Biochemist: This site on a PAC domain-containing protein mixes lysines and carboxylates with exposed hydrophobic side chains. How does an antibody cover the greasy parts while compensating the charges for the water they lose?

The target sequence is: MINEFISKKALIAENKRLTQKIIEIEKQNQVVLDNSPVCTKIIDLDYNLQFMSASGVKALDIDDITEFYGTPYPLEFYTKSFKNDMILSLKKCHKTNEIVIHEAPIIDLNGNTLWFHSTIVPIGNDEGELDYFLVFSTDITKFKSLD

The starting antibody Fv is: VH: QVQLQQSGAELVKPGASVKLSCKASGYTFTNYSIYWVKQRPGQGLEWIGEIYARLDKTNFNEKFKSKATLTVDKSSSTAYMQLSSLTSEDSAVYYCTRGHPPDYWGQGTLVTVSA VL: DIQMTQSPASLSVSVGETVTITCRASENIDGYVAWYQQKQGKSPQLLVYAADNLADGVPSRFSGSGSGTQYSLKINSLQSEDFGSYYCQHDGDNRWTFGGGTKLEIK

This is the structural model for those sequences.
């Protein structure tokens, strides 16, 4: 009676502690992503978008990025040339399991031309098998407008 | 098994309008644009325009901007193209195709404009 | 607007021959070219995108190449099912511009 009762009470307390710690870690990670000038995206092995950080959402003038989670990446409204280049880069990264870098222009939803330097990183699981892609994109438009 | 099923052949008189349909199945309709392409008998391909159902956003070849109207019905996964003020120059097969790259095409709809 | 000039307009060739179809853009298009096959009475089908990338399921006897303003589609060892019309297309901006087409006929 006493040992079983103490064990159940201890398990409930540990569960609350772990839950609170998870909330704190998630909040800290969100602050880092929200303040980064680098757009971070998570792309699954079926080439669907699972996450896009705030800098990319703002740069592309997207109202609600969650509408696009689980949908194909590159997003359909991207410039056709950018979509072609990104699709090929993702496939190359998938086939070679090596980092792929490219620079390309994109037209946002308002018709403005932006230039992005993109890095595609293959991410493995604990067993070393390919699990997903991280795509890091930096707006380099100011550097492309210099003569 | 992505499929684009287009409506049947149309025989119409000059000055009338016609509304063509393209029903999509086998994929999430809002993930891709639907493109429309004209082909006159024995002639090449000509892009008319596109519609992206998720944002209800259209883009047209300037030549067709006053001729064609593109709409979608998300609940039925169907894209529509209305052609107005028909002339003999509008007699053609009209194709729909799924967005970029255009890996799936409808079977085409023949429109014949005859007095 | 970009214009795509495709040549030849028609070819008469035999099974087993190698064919090259060319497409010239009015300005540099940075490799944003697609190629399509259309068989008699059928819808177009994508063969090549981004100048030299084969679409899924396309036989390896098809290949694309080129840069700048000049692009080519090559068909090695023609098969009987390869006869039909071929089109190039610029797709690198907010528009699609098709070439005039090449009709490939059996000799």
């Amino acid at each position: 009676m006493i040992n079983e009762f103490i064990s159940k009470k201890a398990l409930i307390a540990e569960n609350k502690r772990l839950t609170q710690k998870i909330i704190e870690i998630e909040k800290q990670n969100q602050v880092v992503l929200d303040n980064s000038p680098v757009c971070t995206k998570i792309i699954d092995l079926d080439y669907n978008l699972q996450f896009m950080s705030a800098s990319g959402v703002k740069a592309l003038d997207i109202d609600d990025i969650t509408e696009f989670y689980g949908t194909p990446y590159p997003l359909e409204f991207y410039t056709k040339s950018f979509k072609n280049d990104m699709i090929l880069s993702l496939k190359k990264c998938h086939k070679t399991n090596e980092i792929v870098i490219h620079e390309a222009p994109i037209i946002d939803l308002n018709g403005n031309t932006l230039w992005f330097h993109s890095t595609i990183v293959p991410i493995g699981n604990d067993e070393g098998e390919l699990d997903y892609f991280l795509v890091f994109s930096t707006d380099i438009t100011k550097f492309k407008s210099l003569d | 098994q992505v499929q684009l099923q287009q409506s049947g052949a149309e025989l119409v008189k000059p000055g009338a309008s016609v509304k063509l349909s393209c029903k999509a199945s086998g994929y999430t309709f809002t993930n891709y644009s639907i493109y429309w392409v004209k082909q006159r008998p024995g002639q090449g391909l000509e892009w008319i325009g596109e519609i992206y159902a998720r944002l209800d956003k259209t883009n047209f070849n300037e030549k067709f901007k006053s001729k064609a109207t593109l709409t979608v019905d998300k609940s039925s996964s169907t894209a529509y193209m209305q052609l107005s003020s028909l002339t003999s120059e509008d007699s053609a097969v009209y194709y729909c195709t799924r967005g970029h790259p255009p890996d799936y095409w409808g079977q085409g709809t023949l429109v014949t404009v005859s007095a | 607007d970009i214009q795509m000039t495709q040549s030849p307009a028609s070819l008469s060739v035999s099974v087993g021959e190698t064919v090259t179809i060319t497409c010239r853009a009015s300005e540099n298009i940075d490799g944003y070219v697609a190629w399509y096959q259309q068989k008699q009475g059928k819808s177009p089908q994508l063969l090549v995108y981004a100048a030299d990338n084969l679409a899924d399921g396309v036989p390896s006897r098809f290949s694309g190449s080129g840069s700048g303003t000049q692009y080519s589609l090559k068909i090695n060892s023609l098969q009987s099912e390869d006869f039909g019309s071929y089109y190039c297309q610029h797709d690198g901006d907010n528009r699609w511009t098709f070439g005039g087409g090449t009709k490939l006929e059996i000799k």

Structural biologist: All structures and binding effects here are computed, with nothing measured experimentally. Numbering is sequential along each chain, without an antibody scheme.

Biochemist: Take heavy-chain Y52N + light-chain D56G. Y52, in CDR-H2, rests against target F68, E76 and F77; D56, in CDR-L2, has no stable contact. Is this candidate predicted to bind worse than the start?

Structural biologist: Yes, far worse. No reliable pose emerges. Losing the aromatic ring is the likelier cause, though the substitutions aren't separated.

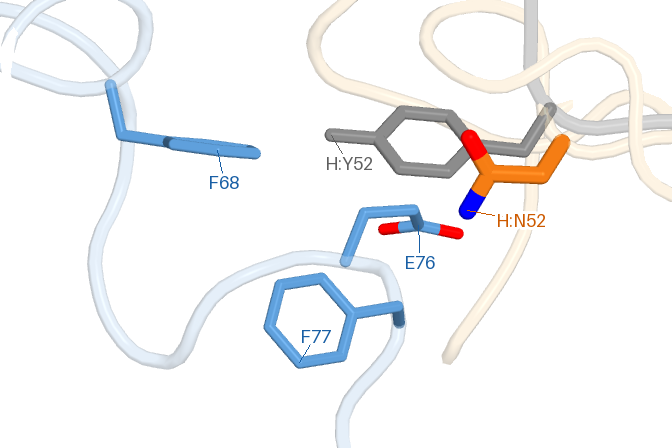
Heavy-chain Y52N overlaid on the earlier pose, with the old side chain gray, the new one orange, and target F68, E76 and F77 blue. Each close-up shows one of several predicted models, with close polar atoms joined by dashes; the text goes by what most predictions agree on, which may be fewer bonds.

Biochemist: Heavy-chain R54, also in CDR-H2, touches target F68 and hydrogen-bonds to the E67 backbone. Might heavy-chain Y52F+R54E bind more poorly?

Structural biologist: Yes, much poorer binding is expected, with no dependable placement. Phenylalanine keeps the ring, so I suspect the new negative charge near target E67 and E76, although the missing hydroxyl could contribute.

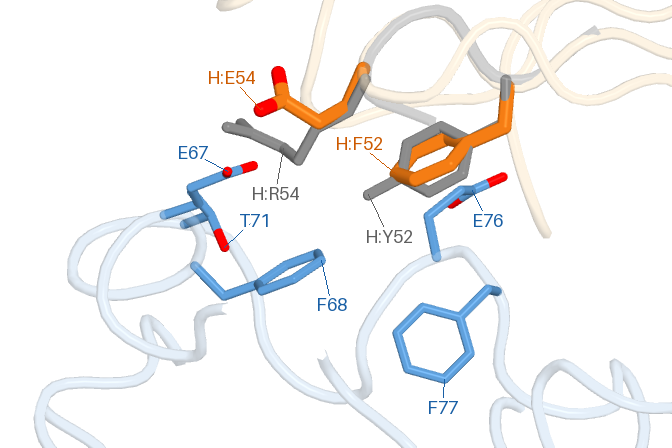
Heavy-chain Y52F+R54E overlaid on the earlier pose, with target E67, F68, T71, E76 and F77.

Biochemist: Light-chain N53, in CDR-L2, lies against target L88. Suppose heavy-chain Y52S + light-chain N53V go in. What happens to binding?

Structural biologist: It is predicted to weaken sharply, and the pose is uncertain. Valine could suit a leucine neighbor, but serine probably cannot replace tyrosine's broad surface.

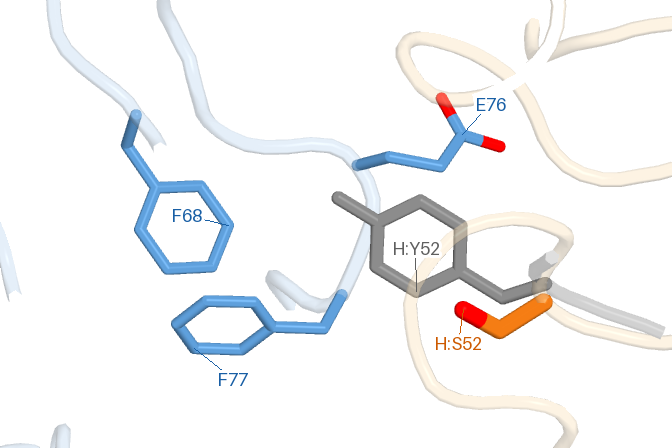
Heavy-chain Y52S overlaid on the earlier pose, with target F68, E76 and F77.

Biochemist: Heavy-chain Y35, in CDR-H1, leans on target K80 and hydrogen-bonds to it. Does heavy-chain Y35W+R54Y improve affinity?

Structural biologist: No, predicted affinity drops steeply, leaving no trustworthy geometry. Tryptophan may fit poorly beside the lysine, and tyrosine may miss arginine's bond to the target backbone.

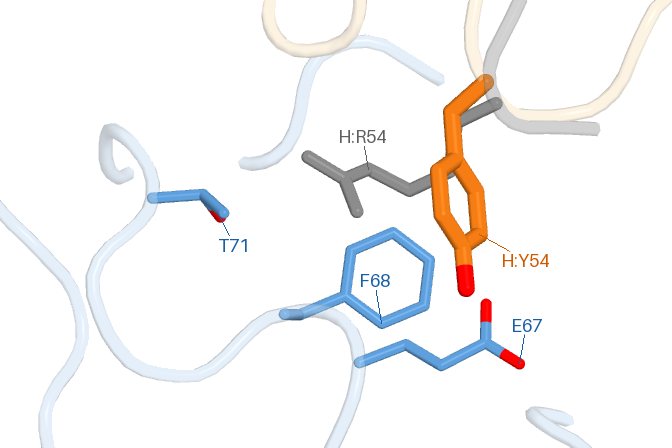
Heavy-chain R54Y overlaid on the earlier pose, with target E67, F68 and T71.

Biochemist: Heavy-chain A53, in CDR-H2, has no lasting contact, and G99, in CDR-H3, grazes target E76. Can I order A53T+G99M without worrying about losing binding?

Structural biologist: Yes, binding is predicted to improve, and this becomes the incumbent, the design we build on. T53 hydrogen-bonds to target E76 through side chain and backbone, while M99 lies against target K80. Heavy-chain S33 lets go of E76, but the R54 backbone engages it, and heavy-chain Y52 reaches target L109. Both substitutions plausibly fill unused space.

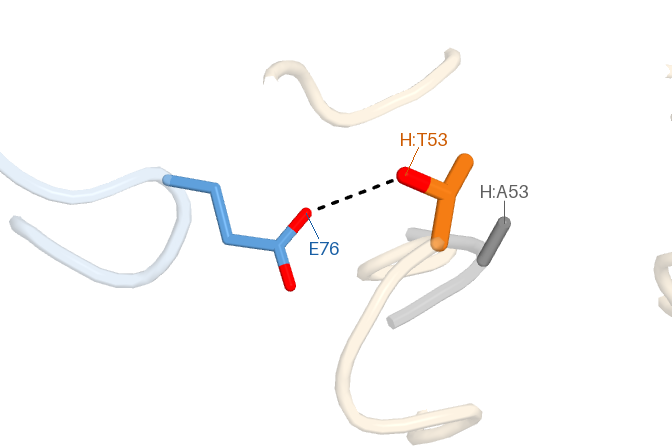
Heavy-chain A53T with target E76.

Biochemist: Heavy-chain L55, in CDR-H2, contacts target F68, F77 and L109, and its backbone bonds to E76. Light-chain Y32, in CDR-L1, touches target S81 and P105 and hydrogen-bonds to D85. With L55I+Y32F, is the complex more or less stable?

Structural biologist: Far less stable in the prediction, with no convincing pose. Even conservative changes have possible costs: isoleucine branches nearer the backbone, and phenylalanine has no hydroxyl to offer target D85.

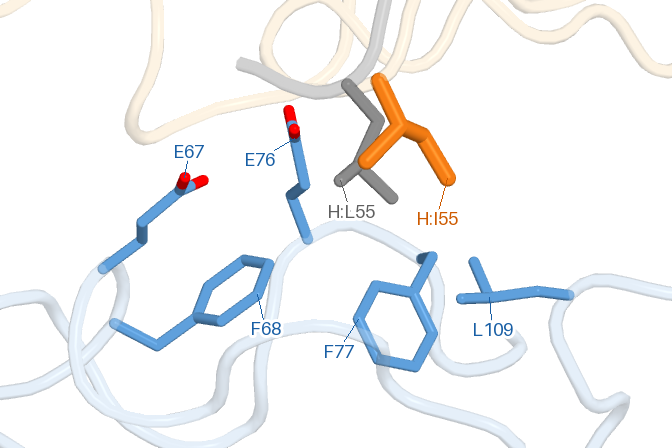
Heavy-chain L55I with target E67, F68, E76, F77 and L109.

Biochemist: Light-chain D91, in CDR-L3, forms a salt bridge with target K80 and a backbone hydrogen bond with S81. Is light-chain Y32L+D91N worse at binding than the incumbent?

Structural biologist: Yes, it is computed to be much worse, and its contacts are unresolved. Asparagine removes a countercharge for K80, while leucine lacks tyrosine's ring and hydroxyl. Either could be responsible.

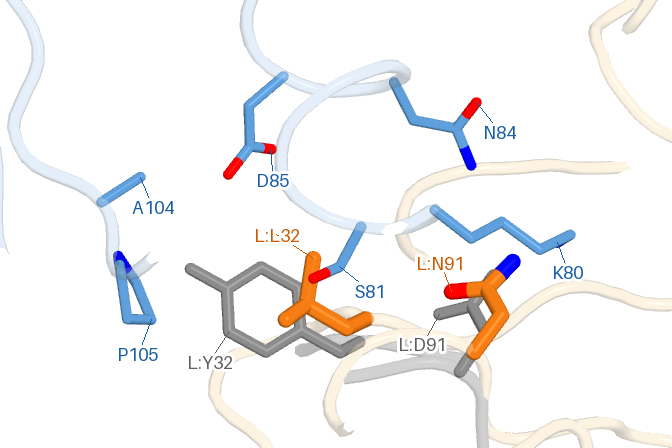
Light-chain Y32L+D91N overlaid on the earlier pose, with target K80, S81, N84, D85, A104 and P105.

Biochemist: Heavy-chain M99 and light-chain D91 both sit against target K80. Might M99N+D91E be expected to bind more poorly?

Structural biologist: Yes, poorer binding is expected. N99 has no stable contact, and E91 bonds to target N84 instead of K80 and S81. Heavy-chain Y35, E50 and H100 pick up K80, apparently without compensating. Keeping a charge may not suffice when its reach changes, and methionine's packing is gone too.

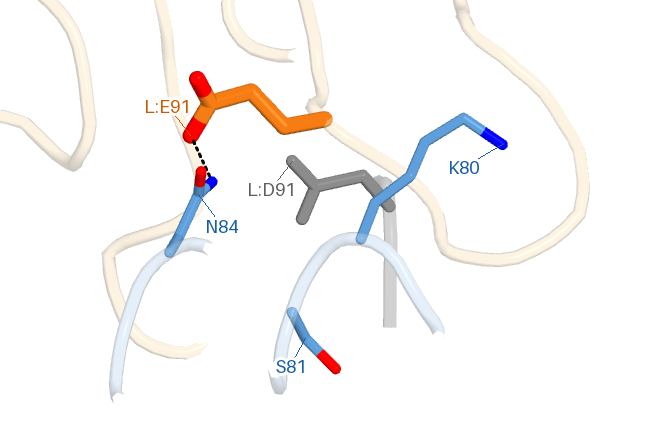
Light-chain D91E with target K80, S81 and N84.

Biochemist: Heavy-chain H100, in CDR-H3, now touches target I87; light-chain R95, in CDR-L3, has no regular target partner. Suppose we introduce H100D+R95K?

Structural biologist: Predicted binding improves, making this the incumbent. D100 trades the I87 contact for a salt bridge with target K83, while K95 stays unengaged. The charge pairing is the likelier explanation, though it isn't isolated.

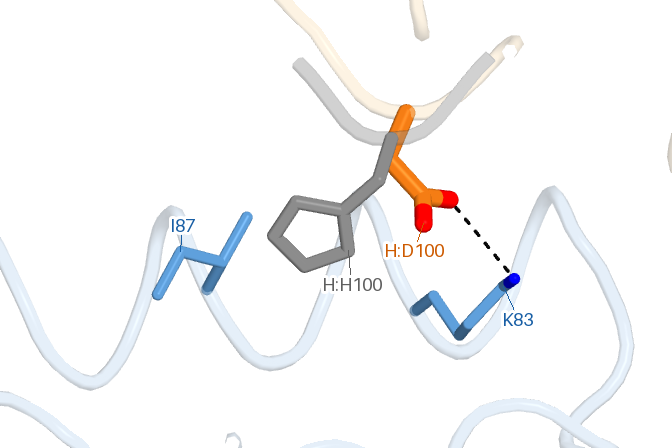
Heavy-chain H100D with target K83 and I87.

Biochemist: Heavy-chain D100T + light-chain W96L changes that bridging aspartate and a CDR-L3 tryptophan currently without a stable contact. Does affinity improve?

Structural biologist: No, predicted affinity is about steady, so the incumbent stays. T100 only brushes target K83, and L96 brushes K80. Light-chain Q89 gains a hydrogen bond to K80, which may offset the lost bridge, or the bridge may be worth little.

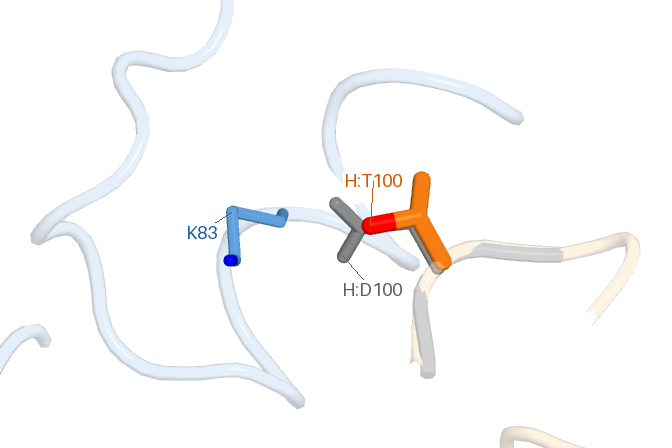
Heavy-chain D100T with target K83.

Biochemist: Heavy-chain Y52 now contacts target E76, F77 and L109, and light-chain framework residue Y49 covers target N84 and L88. Can I order Y52F+Y49R without losing binding?

Structural biologist: No, binding is expected to drop. F52 keeps the same partners, but R49 retains only N84, and light-chain N53 also loses L88. That suggests a cost to uncovering the target's leucine.

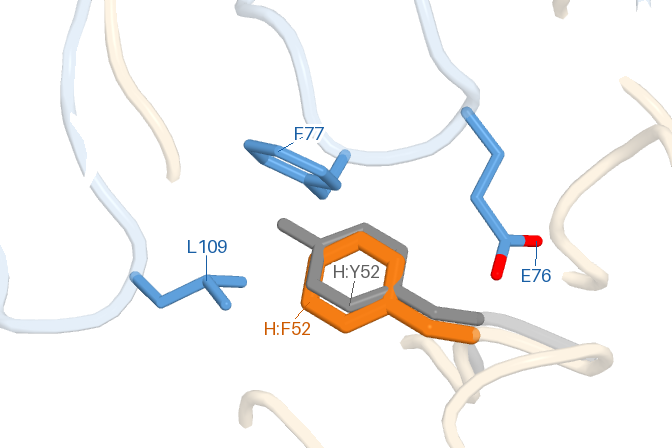
Heavy-chain Y52F with target E76, F77 and L109.

Biochemist: Consider heavy-chain N31D+D103E + light-chain W96L. N31, in CDR-H1, touches target P72; neither D103, in CDR-H3, nor W96 holds a contact. Is the complex more or less stable?

Structural biologist: More stable, as modelled, and this becomes the incumbent. D31 stays on P72, E103 forms a salt bridge with target K80, and L96 grazes that lysine. Light-chain Q89 bonds to it too, and light-chain D93 meets target I107. Glutamate's extra methylene plausibly brings its charge within reach, but no single substitution can claim the gain.

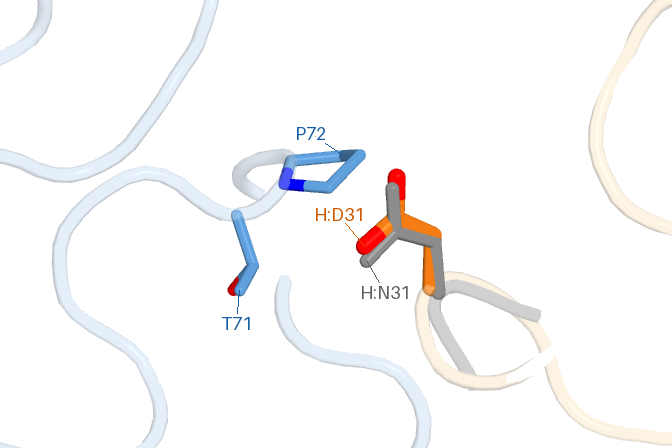
Heavy-chain N31D with target T71 and P72.

Biochemist: Heavy-chain R54 now lies along target E67, F68 and T71, with hydrogen bonds to E67 and E76. Light-chain D91 still holds target K80 and S81. Is R54N+D91S worse than the incumbent?

Structural biologist: Yes, predicted binding is far worse. N54 keeps only its backbone bond to E76, and heavy-chain L55 loses target F68 and E76. S91 contacts K80 and S81 without a salt bridge. Lost packing and lost charge pairing may both matter.

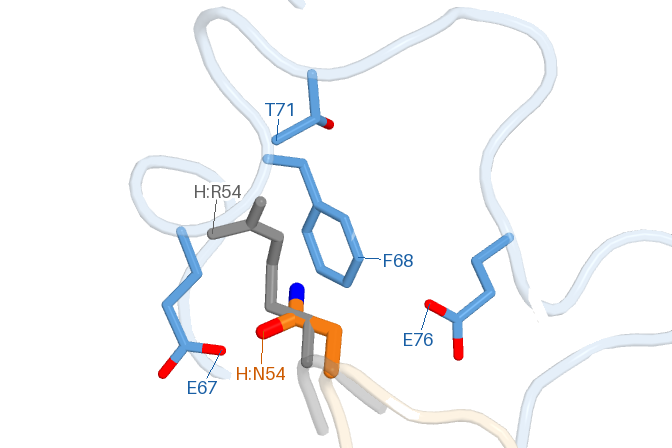
Heavy-chain R54N with target E67, F68, T71 and E76.

Biochemist: Heavy-chain Y52N + light-chain Y32L replaces the rings beside target F77 and P105, respectively. Might it bind more poorly?

Structural biologist: Yes, a large loss is expected, and no credible pose appears. As with earlier candidates carrying these substitutions, the flat aromatic surfaces seem hard to replace.

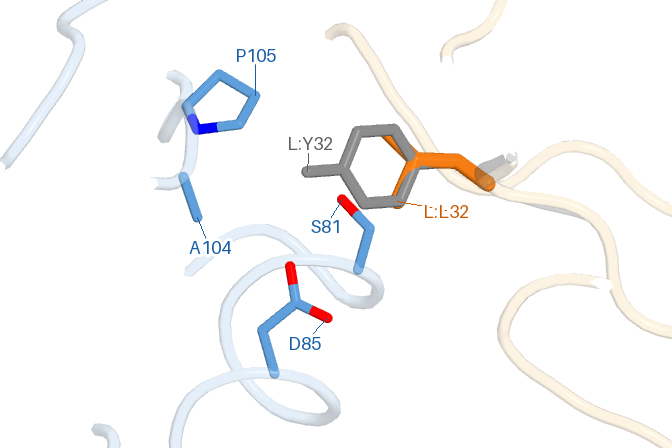
Light-chain Y32L overlaid on the earlier pose, with target S81, D85, A104 and P105.

Biochemist: Heavy-chain Y35 now only skims target K80, while E103 bridges to it and R54 spans target E67, F68 and T71. What happens with Y35W+R54N+E103G?

Structural biologist: Modelled binding weakens greatly. W35 and G103 make no stable contact, and N54 retains just its backbone bond to target E76. Losing both arginine's packing and a countercharge for K80 probably explains much of it.

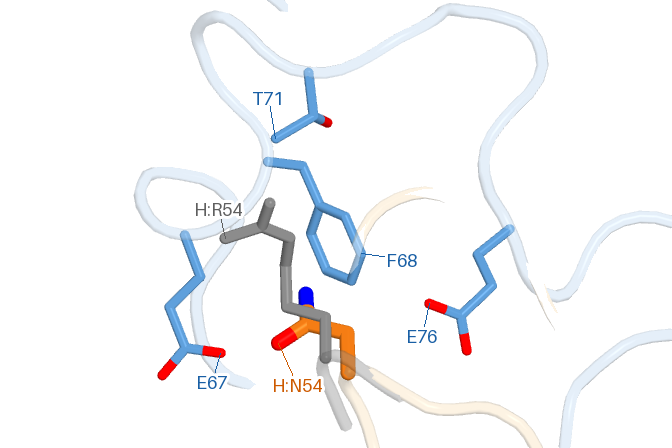
Heavy-chain R54N with target E67, F68, T71 and E76.

Biochemist: Heavy-chain R54N+L55A changes that arginine and the leucine against target F68, F77 and L109. Does it improve affinity?

Structural biologist: No, computed affinity falls sharply. Both backbones still bond to target E76, and N54 even bonds to the E67 backbone, but both side chains lose their packing. Hydrogen bonds alone seem insufficient here.

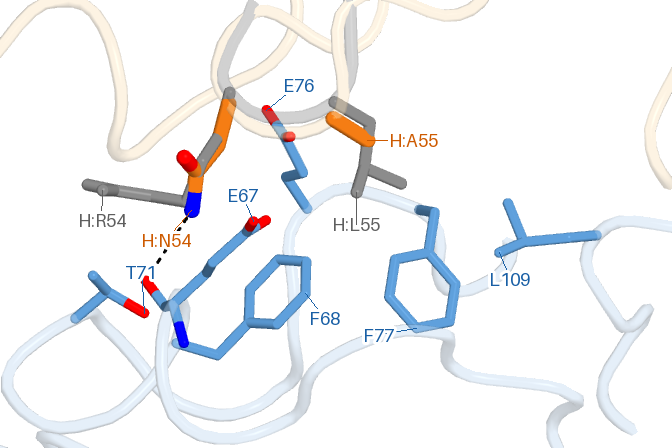
Heavy-chain R54N+L55A with target E67, F68, T71, E76, F77 and L109.

Biochemist: Which candidate is best overall?

Structural biologist: The incumbent, carrying heavy-chain N31D+A53T+G99M+H100D+D103E and light-chain R95K+W96L. It is predicted to bind far better than the start, with a confidently modelled interface.

Its sequence is: VH: QVQLQQSGAELVKPGASVKLSCKASGYTFTDYSIYWVKQRPGQGLEWIGEIYTRLDKTNFNEKFKSKATLTVDKSSSTAYMQLSSLTSEDSAVYYCTRMDPPEYWGQGTLVTVSA VL: DIQMTQSPASLSVSVGETVTITCRASENIDGYVAWYQQKQGKSPQLLVYAADNLADGVPSRFSGSGSGTQYSLKINSLQSEDFGSYYCQHDGDNKLTFGGGTKLEIK

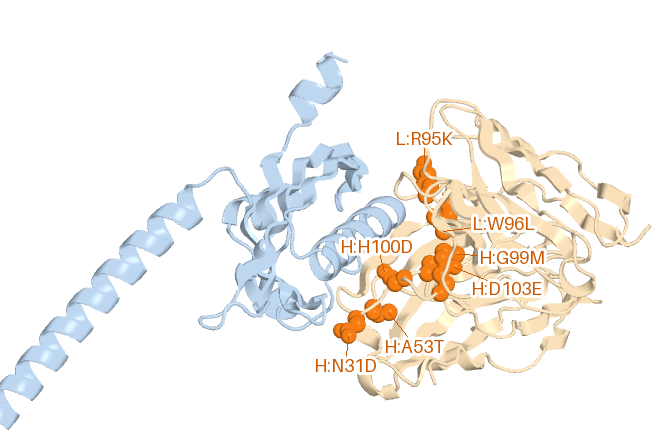
The whole final complex, with the target pale blue, the binder pale orange, and side chains that differ from the start as orange spheres.

Biochemist: So what does this target want from a binder?

Structural biologist: The substitutions come in groups, so individual preferences are inferences. The predictions favor broad coverage of target F68, F77 and L109 by the heavy chain: an aromatic ring at 52, arginine at 54 and leucine at 55, with T53 and the loop backbone hydrogen-bonding to target E76.

They also favor surrounding target K80 with well-placed carboxylates, light-chain D91 and heavy-chain E103, backed by heavy-chain M99 and light-chain Q89. Aspartate at heavy-chain 100 suits target K83, though threonine alongside light-chain W96L does about as well. Light-chain tyrosines belong at 32, bonding to target D85, and at 49, covering target L88.

The predictions argue against shrinking heavy-chain 52, 54 or 55, making 54 acidic, replacing those light-chain tyrosines, or neutralizing or lengthening light-chain D91. Reach and shape appear to matter alongside charge, so even a similar side chain needs checking.